Single-residue edits of a minibinder against a bacterial SUI1 protein

A proline at the start of a helix marked the site studied on the target, a putative bacterial translation initiation factor SUI1. A polar loop led into this proline, and a second loop nearby presented an alanine and a lysine.

Target sequence: MAIKIRKETGGRRGKTVTMISNIKHNPQVIEDLEKKLKKHCGAGGTSYAKTIEIQGDHVDKVRKFLEKEGFSVN

Starting design, a 91-residue minibinder: SRTVAERVKAVVDEVFRSPEPERLIGELQRVIADAKAEKARSTKLDAYKFIIAVLYWVLVSVQEGEIREAAAQFDERDRRRFDRSLAIVDQ

Nothing was measured in a laboratory: every structure was computed, and every effect was called from the predicted interface. Each mutant carried one edit to the binder and was compared with the reference, the best design up to that point. Target residues are labelled as such, and all others belong to the binder.

1. D75R was called worse than the reference for predicted binding. D75, in the loop before helix 5, had formed a hydrogen bond with target N26. Arginine only grazed that residue, and the neighbouring F74 lost its packing against target P27. The short carboxylate probably met the asparagine amide at a distance that a long, flexible side chain could not match.

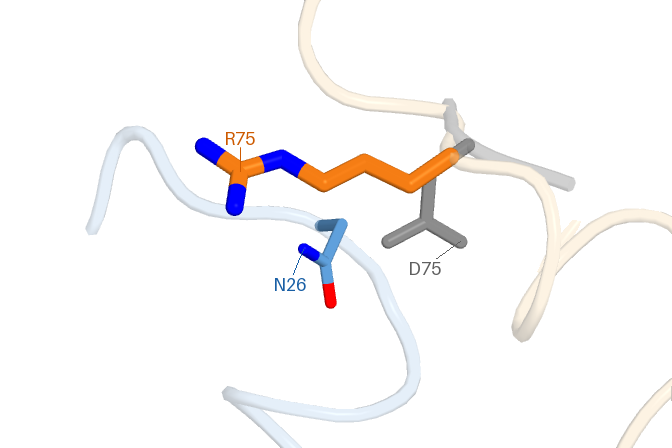
D75R beside target N26, with the old side chain in gray, the new one in orange and the target residue in blue. These views use one predicted model apiece and draw its polar contacts as dashes; some don't hold up in repeat predictions, and the text doesn't count them.

2. Benchmarked against the reference, the S61D mutant ranked far lower for predicted binding. S61, on helix 3, had been hydrogen-bonded to target K50, whereas the mutant could not be placed reliably on the target. Although an acid might seem a natural partner for lysine, this position may have required the small size and particular geometry of the serine hydroxyl.

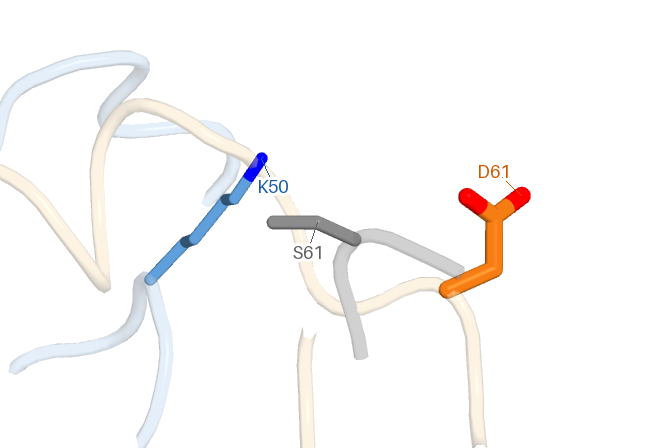
S61D laid onto the reference pose, with target K50.

3. F74L likely made the design a far looser binder than the reference, according to the prediction. The loop residue F74 had rested against target P27, and with leucine no dependable complex emerged. Aromatic rings pack well on proline, but this ring may also have supported the binder's own loop, and the two roles could not be separated.

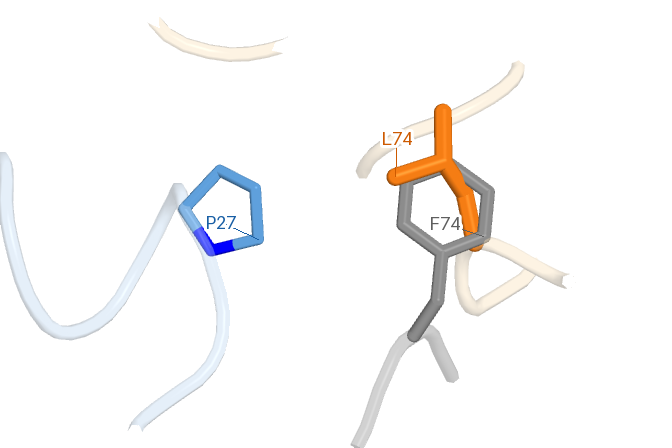
F74L next to target P27.

4. With R77N in place, the binder was predicted to hold the target about as before. R77, on helix 5, had lain against target Q28, which the shorter asparagine scarcely reached. That packing appeared to contribute little, and the edit was not retained.

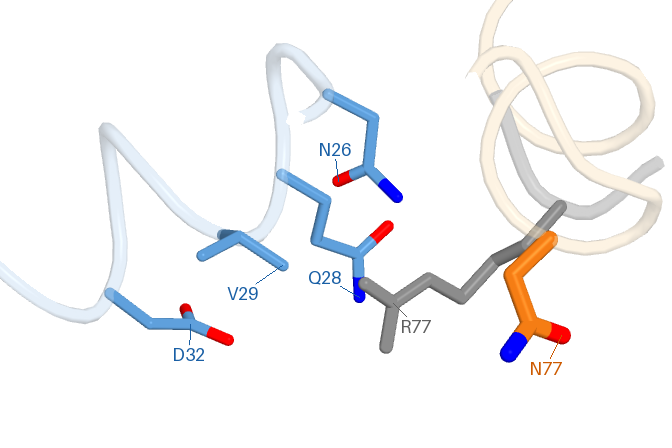
R77N with target N26, Q28, V29 and D32.

5. Q73S was annotated as making no real difference to predicted binding. Q73, on helix 4, had hydrogen-bonded to the backbone of target K24, packed against target H25 and made a backbone hydrogen bond with target N26. Serine kept only a glancing contact with target N26, while R81 gained packing against target Q28. Either that gain offset the losses or the glutamine contacts mattered less than they appeared to. The starting design remained the reference.

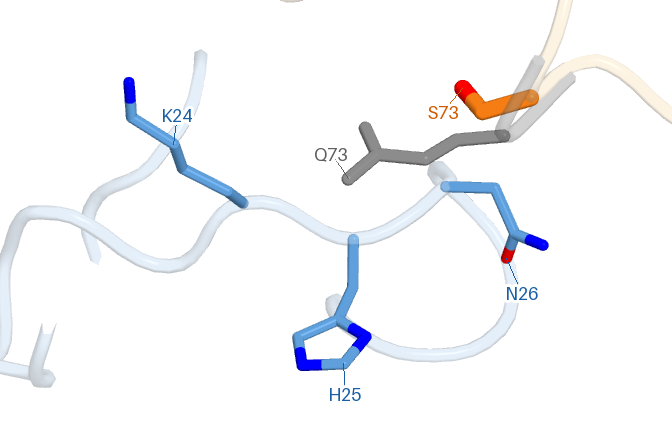
Q73S alongside target K24, H25 and N26.

6. With W57Y, recognition of the target was predicted to deteriorate sharply. From helix 3, W57 had hydrogen-bonded to the backbone of target H25 and packed against target N26, P27, A49 and K50, spanning both loops of the site. The tyrosine mutant had no reliable binding orientation. Tyrosine is also aromatic and can donate a hydrogen bond, so the size of the indole and the position of its NH probably mattered.

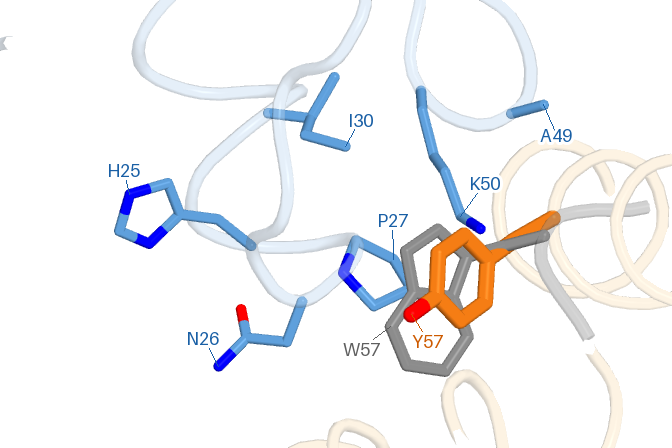
W57Y among target H25, N26, P27, I30, A49 and K50.

7. For W57V, the computed call was far worse than the reference. The tryptophan contacts with both target loops gave way to an uncertain complex. Valine is hydrophobic, but it presumably lacked the reach to span the site, and its side chain had no donor for the backbone of target H25.

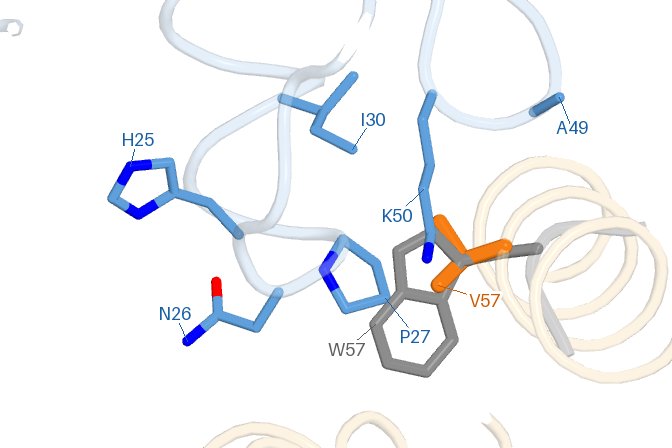
W57V with target H25, N26, P27, I30, A49 and K50.

8. Set against the reference, the D78R mutant ranked far lower for modelled binding. D78, on helix 5, had packed against target N26 and Q28 and hydrogen-bonded to the backbone of the latter. No trustworthy arrangement was found with arginine. The first turn of a helix exposes backbone NH groups that suit a compact acceptor, so a bulky, positively charged donor was plausibly a poor fit.

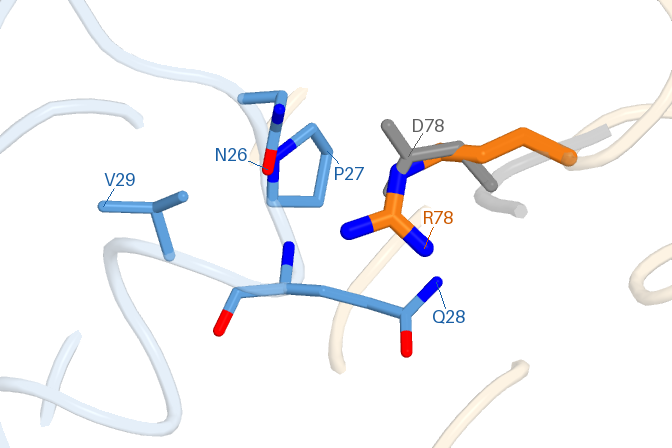
D78R laid onto the reference pose, with target N26, P27, Q28 and V29.

9. E66R was expected to yield a looser binder than the reference. E66, on helix 4, had formed salt bridges with target K24 and K50 and also lain against the former. The placement of the mutant was uncertain, so its contacts could not be read. Reversing the charge between two lysines probably replaced attraction with repulsion.

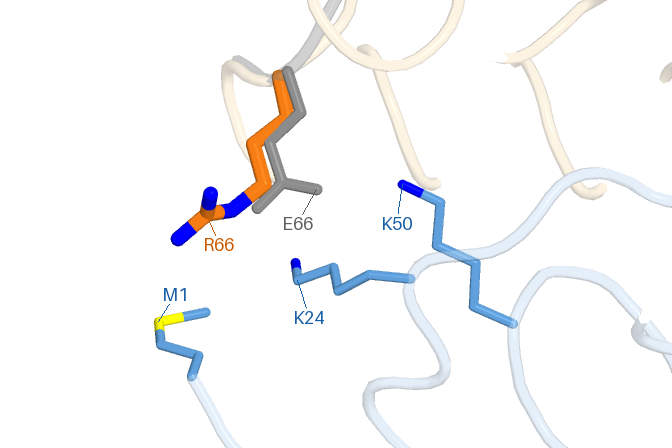
E66R near target M1, K24 and K50.

10. Once W57I was introduced, the binder was predicted to hold the target far more loosely than the reference did. No well-defined complex replaced the tryptophan packing around target P27. Isoleucine offered more hydrophobic bulk than valine, but a branched aliphatic chain apparently could not stand in for a broad, flat ring bearing a donor.

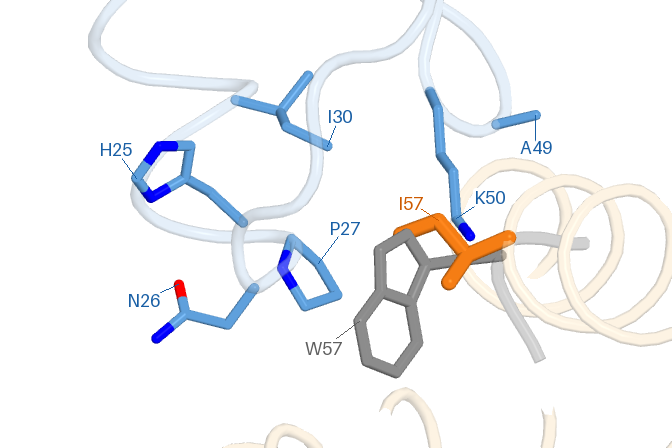
W57I facing target H25, N26, P27, I30, A49 and K50.

11. The annotation for R81Y was much worse predicted binding than the reference. R81, on helix 5, had made a salt bridge with target E31, and the tyrosine mutant could not be positioned with confidence. A neutral ring cannot form that ion pair, which suggested that this acidic part of the target helix favored a long, positive partner.

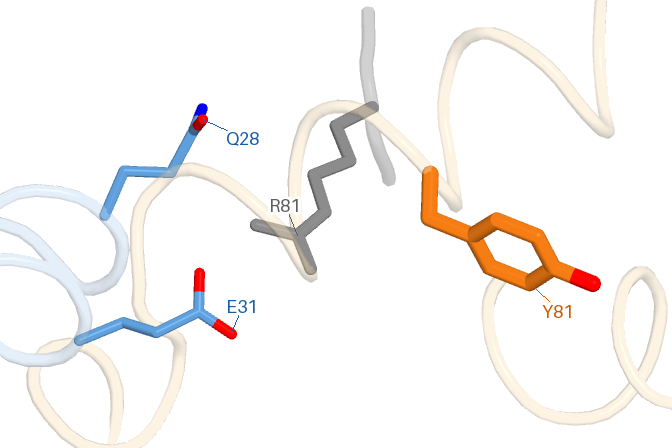
R81Y laid onto the reference pose, with target Q28 and E31.

12. Under W57Q, modelled recognition of the target deteriorated greatly, and no credible binding mode remained. Glutamine could in principle have donated a hydrogen bond to the backbone of target H25, as tryptophan had, but it offered no ring to lay against target P27. A donor alone therefore seemed insufficient. The reference was still the starting design.

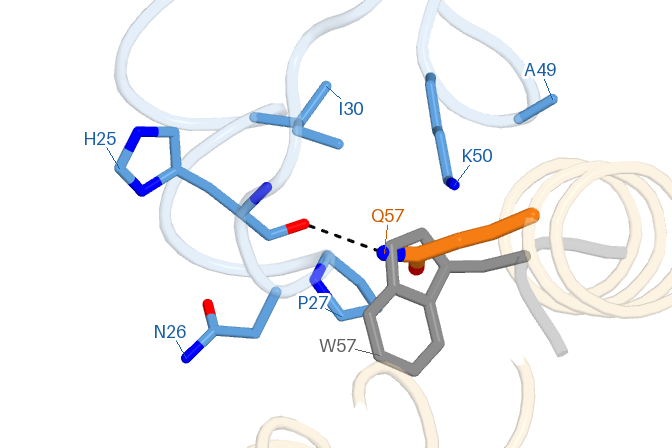
W57Q beside target H25, N26, P27, I30, A49 and K50.

13. D78N was called far better than the reference for predicted binding. Asparagine preserved the hydrogen bond to the backbone of target Q28 and the packing against target N26, and it added a hydrogen bond to target N26. Its own packing against target Q28 disappeared, as did that of F74 against target P27. An amide is close to a carboxylate in size but can donate as well as accept, which probably let one side chain satisfy both partners. This mutant became the reference, and D78N was carried forward.

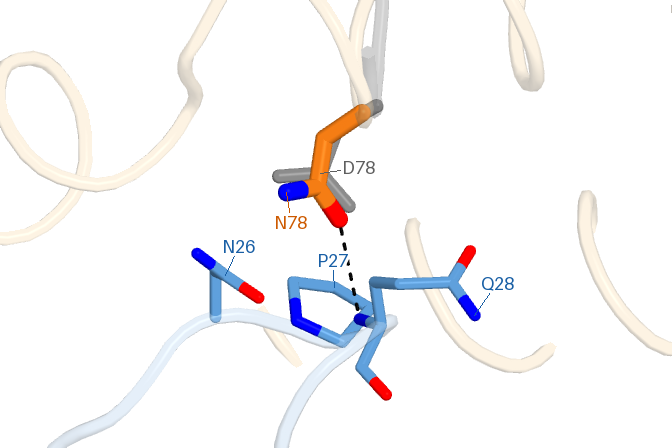
D78N with target N26, P27 and Q28.

14. Compared with the new reference, the Q73T mutant ranked about equally for predicted binding. Threonine retained the backbone hydrogen bond with target N26 but gave up the contacts with target K24 and H25. Elsewhere, E64 gained a salt bridge with target K50, F74 regained target P27, and W57 stopped packing against target H25. As with serine, the interface seemed able to adjust to a shorter side chain here. The edit was not kept.

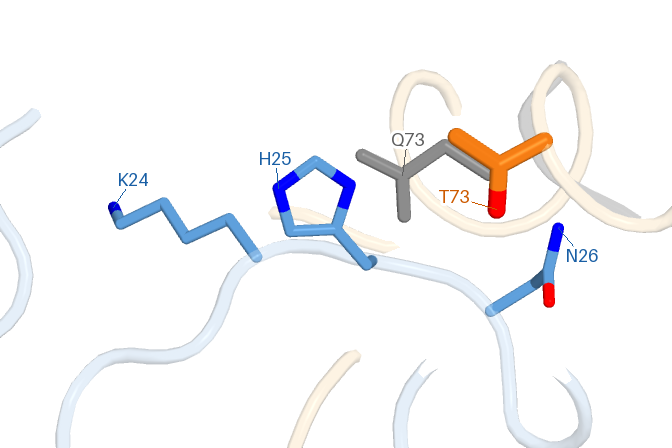
Q73T next to target K24, H25 and N26.

15. W57F was predicted to make a far looser binder than the reference. Phenylalanine still rested on target N26 and P27, but it lost the hydrogen bond to the backbone of target H25 and the packing against target H25 and K50. V60 shifted from target A49 to target K50, and new salt bridges, from K49 to target E34 and from E64 to target K50, did not make up the difference. Taken with the other replacements, this implied that the site needed both the large ring and the precisely placed donor of tryptophan.

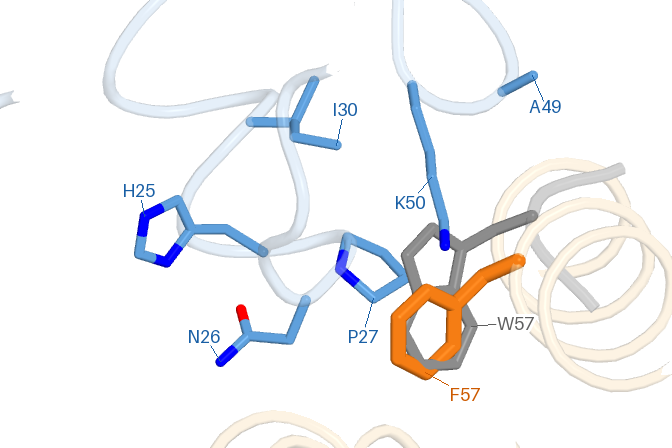
W57F among target H25, N26, P27, I30, A49 and K50.

16. After V89I, the binder was expected to hold the target much as before. Position 89, on helix 5, made no steady contact with the target as either valine or isoleucine. A conservative change away from the interface presumably had little to act on, and the reference stood.

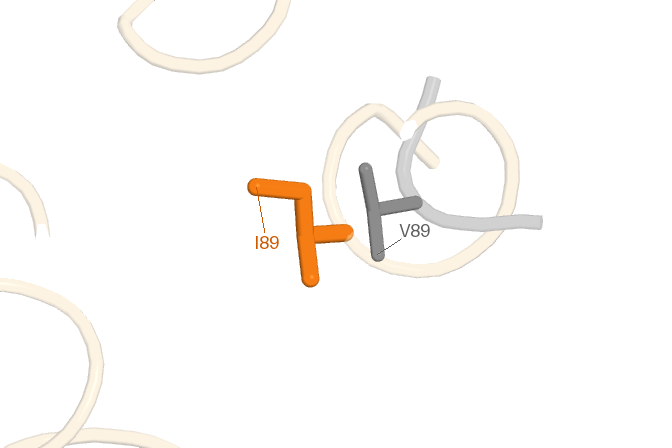
V89I, with no target residue close enough to be drawn.

17. Y56E was annotated as improving predicted binding over the reference. On helix 3, glutamate packed against target A49 as tyrosine had, and V60 gained packing against target K50. A negative charge may have suited this lysine-bearing loop, or removing the ring may have let the helix settle against it. E56 formed no salt bridge, however, and the contacts did not fully explain the gain. The mutant, carrying both D78N and Y56E, became the reference.

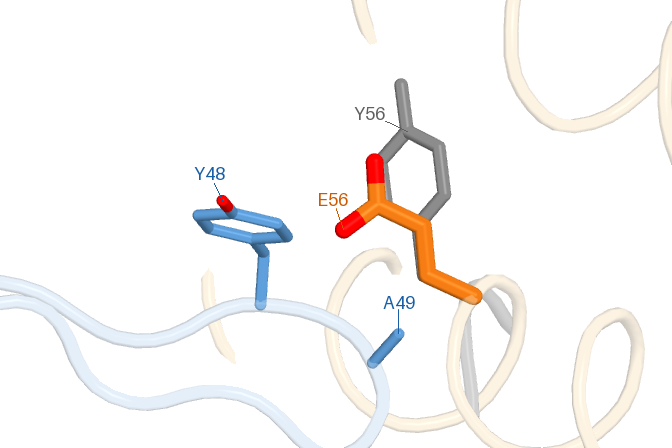
Y56E beside target Y48 and A49.

18. With R77N made in this reference, recognition of the target was predicted to continue essentially unaltered. Here R77 had both packed against target Q28 and formed a salt bridge with target D32, whereas asparagine merely brushed target Q28. Even the ion pair appeared dispensable, perhaps because salt bridges exposed to water often yield little net energy. The edit was again set aside.

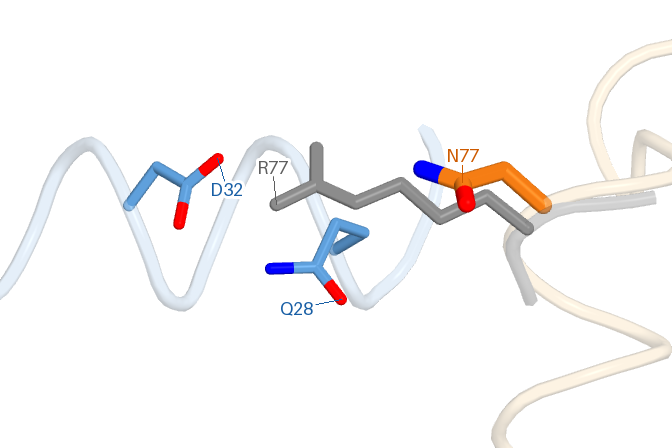
R77N with target Q28 and D32.

19. For S61Q, the computed call was worse than the reference. The serine hydrogen bond to target K50 was reduced to a marginal contact. In addition, W57 no longer packed against target K50, nor E66 against target K24. The longer side chain probably disturbed the arrangement around both lysines, consistent with the preference for a small hydroxyl suggested by S61D. Serine was retained.

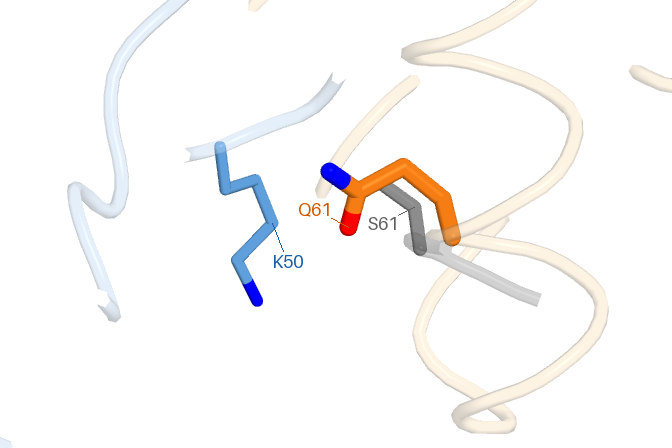
S61Q next to target K50.

The best design overall carried D78N and Y56E. It ranked far above the starting design for predicted binding, and its interface was modelled with confidence.

Final sequence: SRTVAERVKAVVDEVFRSPEPERLIGELQRVIADAKAEKARSTKLDAYKFIIAVLEWVLVSVQEGEIREAAAQFDERNRRRFDRSLAIVDQ

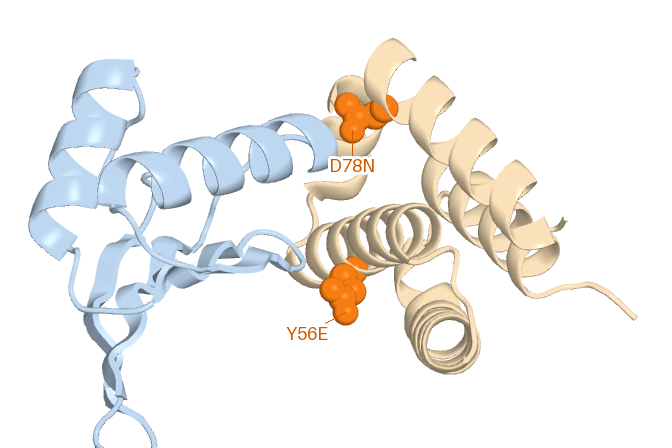
The whole final complex, with the target in pale blue, the binder in pale orange and the side chains changed by Y56E and D78N as orange spheres.

The predictions favored a binder that engaged target H25 through Q28 with two well-fitted side chains. Position 57 needed tryptophan, which covered target P27, reached target K50 and hydrogen-bonded to the backbone of target H25. Smaller aromatic, aliphatic and amide replacements all fared far worse. Position 78 did best with asparagine, a short, neutral amide that bonded to both target N26 and the backbone of target Q28, while arginine was strongly disfavored there.

Around this centre, the predictions favored complementary charges, with glutamate at 66 between target K24 and K50 and arginine at 81 opposite target E31. They also preferred a small serine at 61, phenylalanine at 74, aspartate at 75, and glutamate over tyrosine at 56. Positions 73, 77 and 89 tolerated the edits tried. The changes to avoid were shrinking the ring at 57, removing it at 74, enlarging the side chain at 61, replacing the charge at 81 with a neutral ring, and placing arginine at 66, 75 or 78.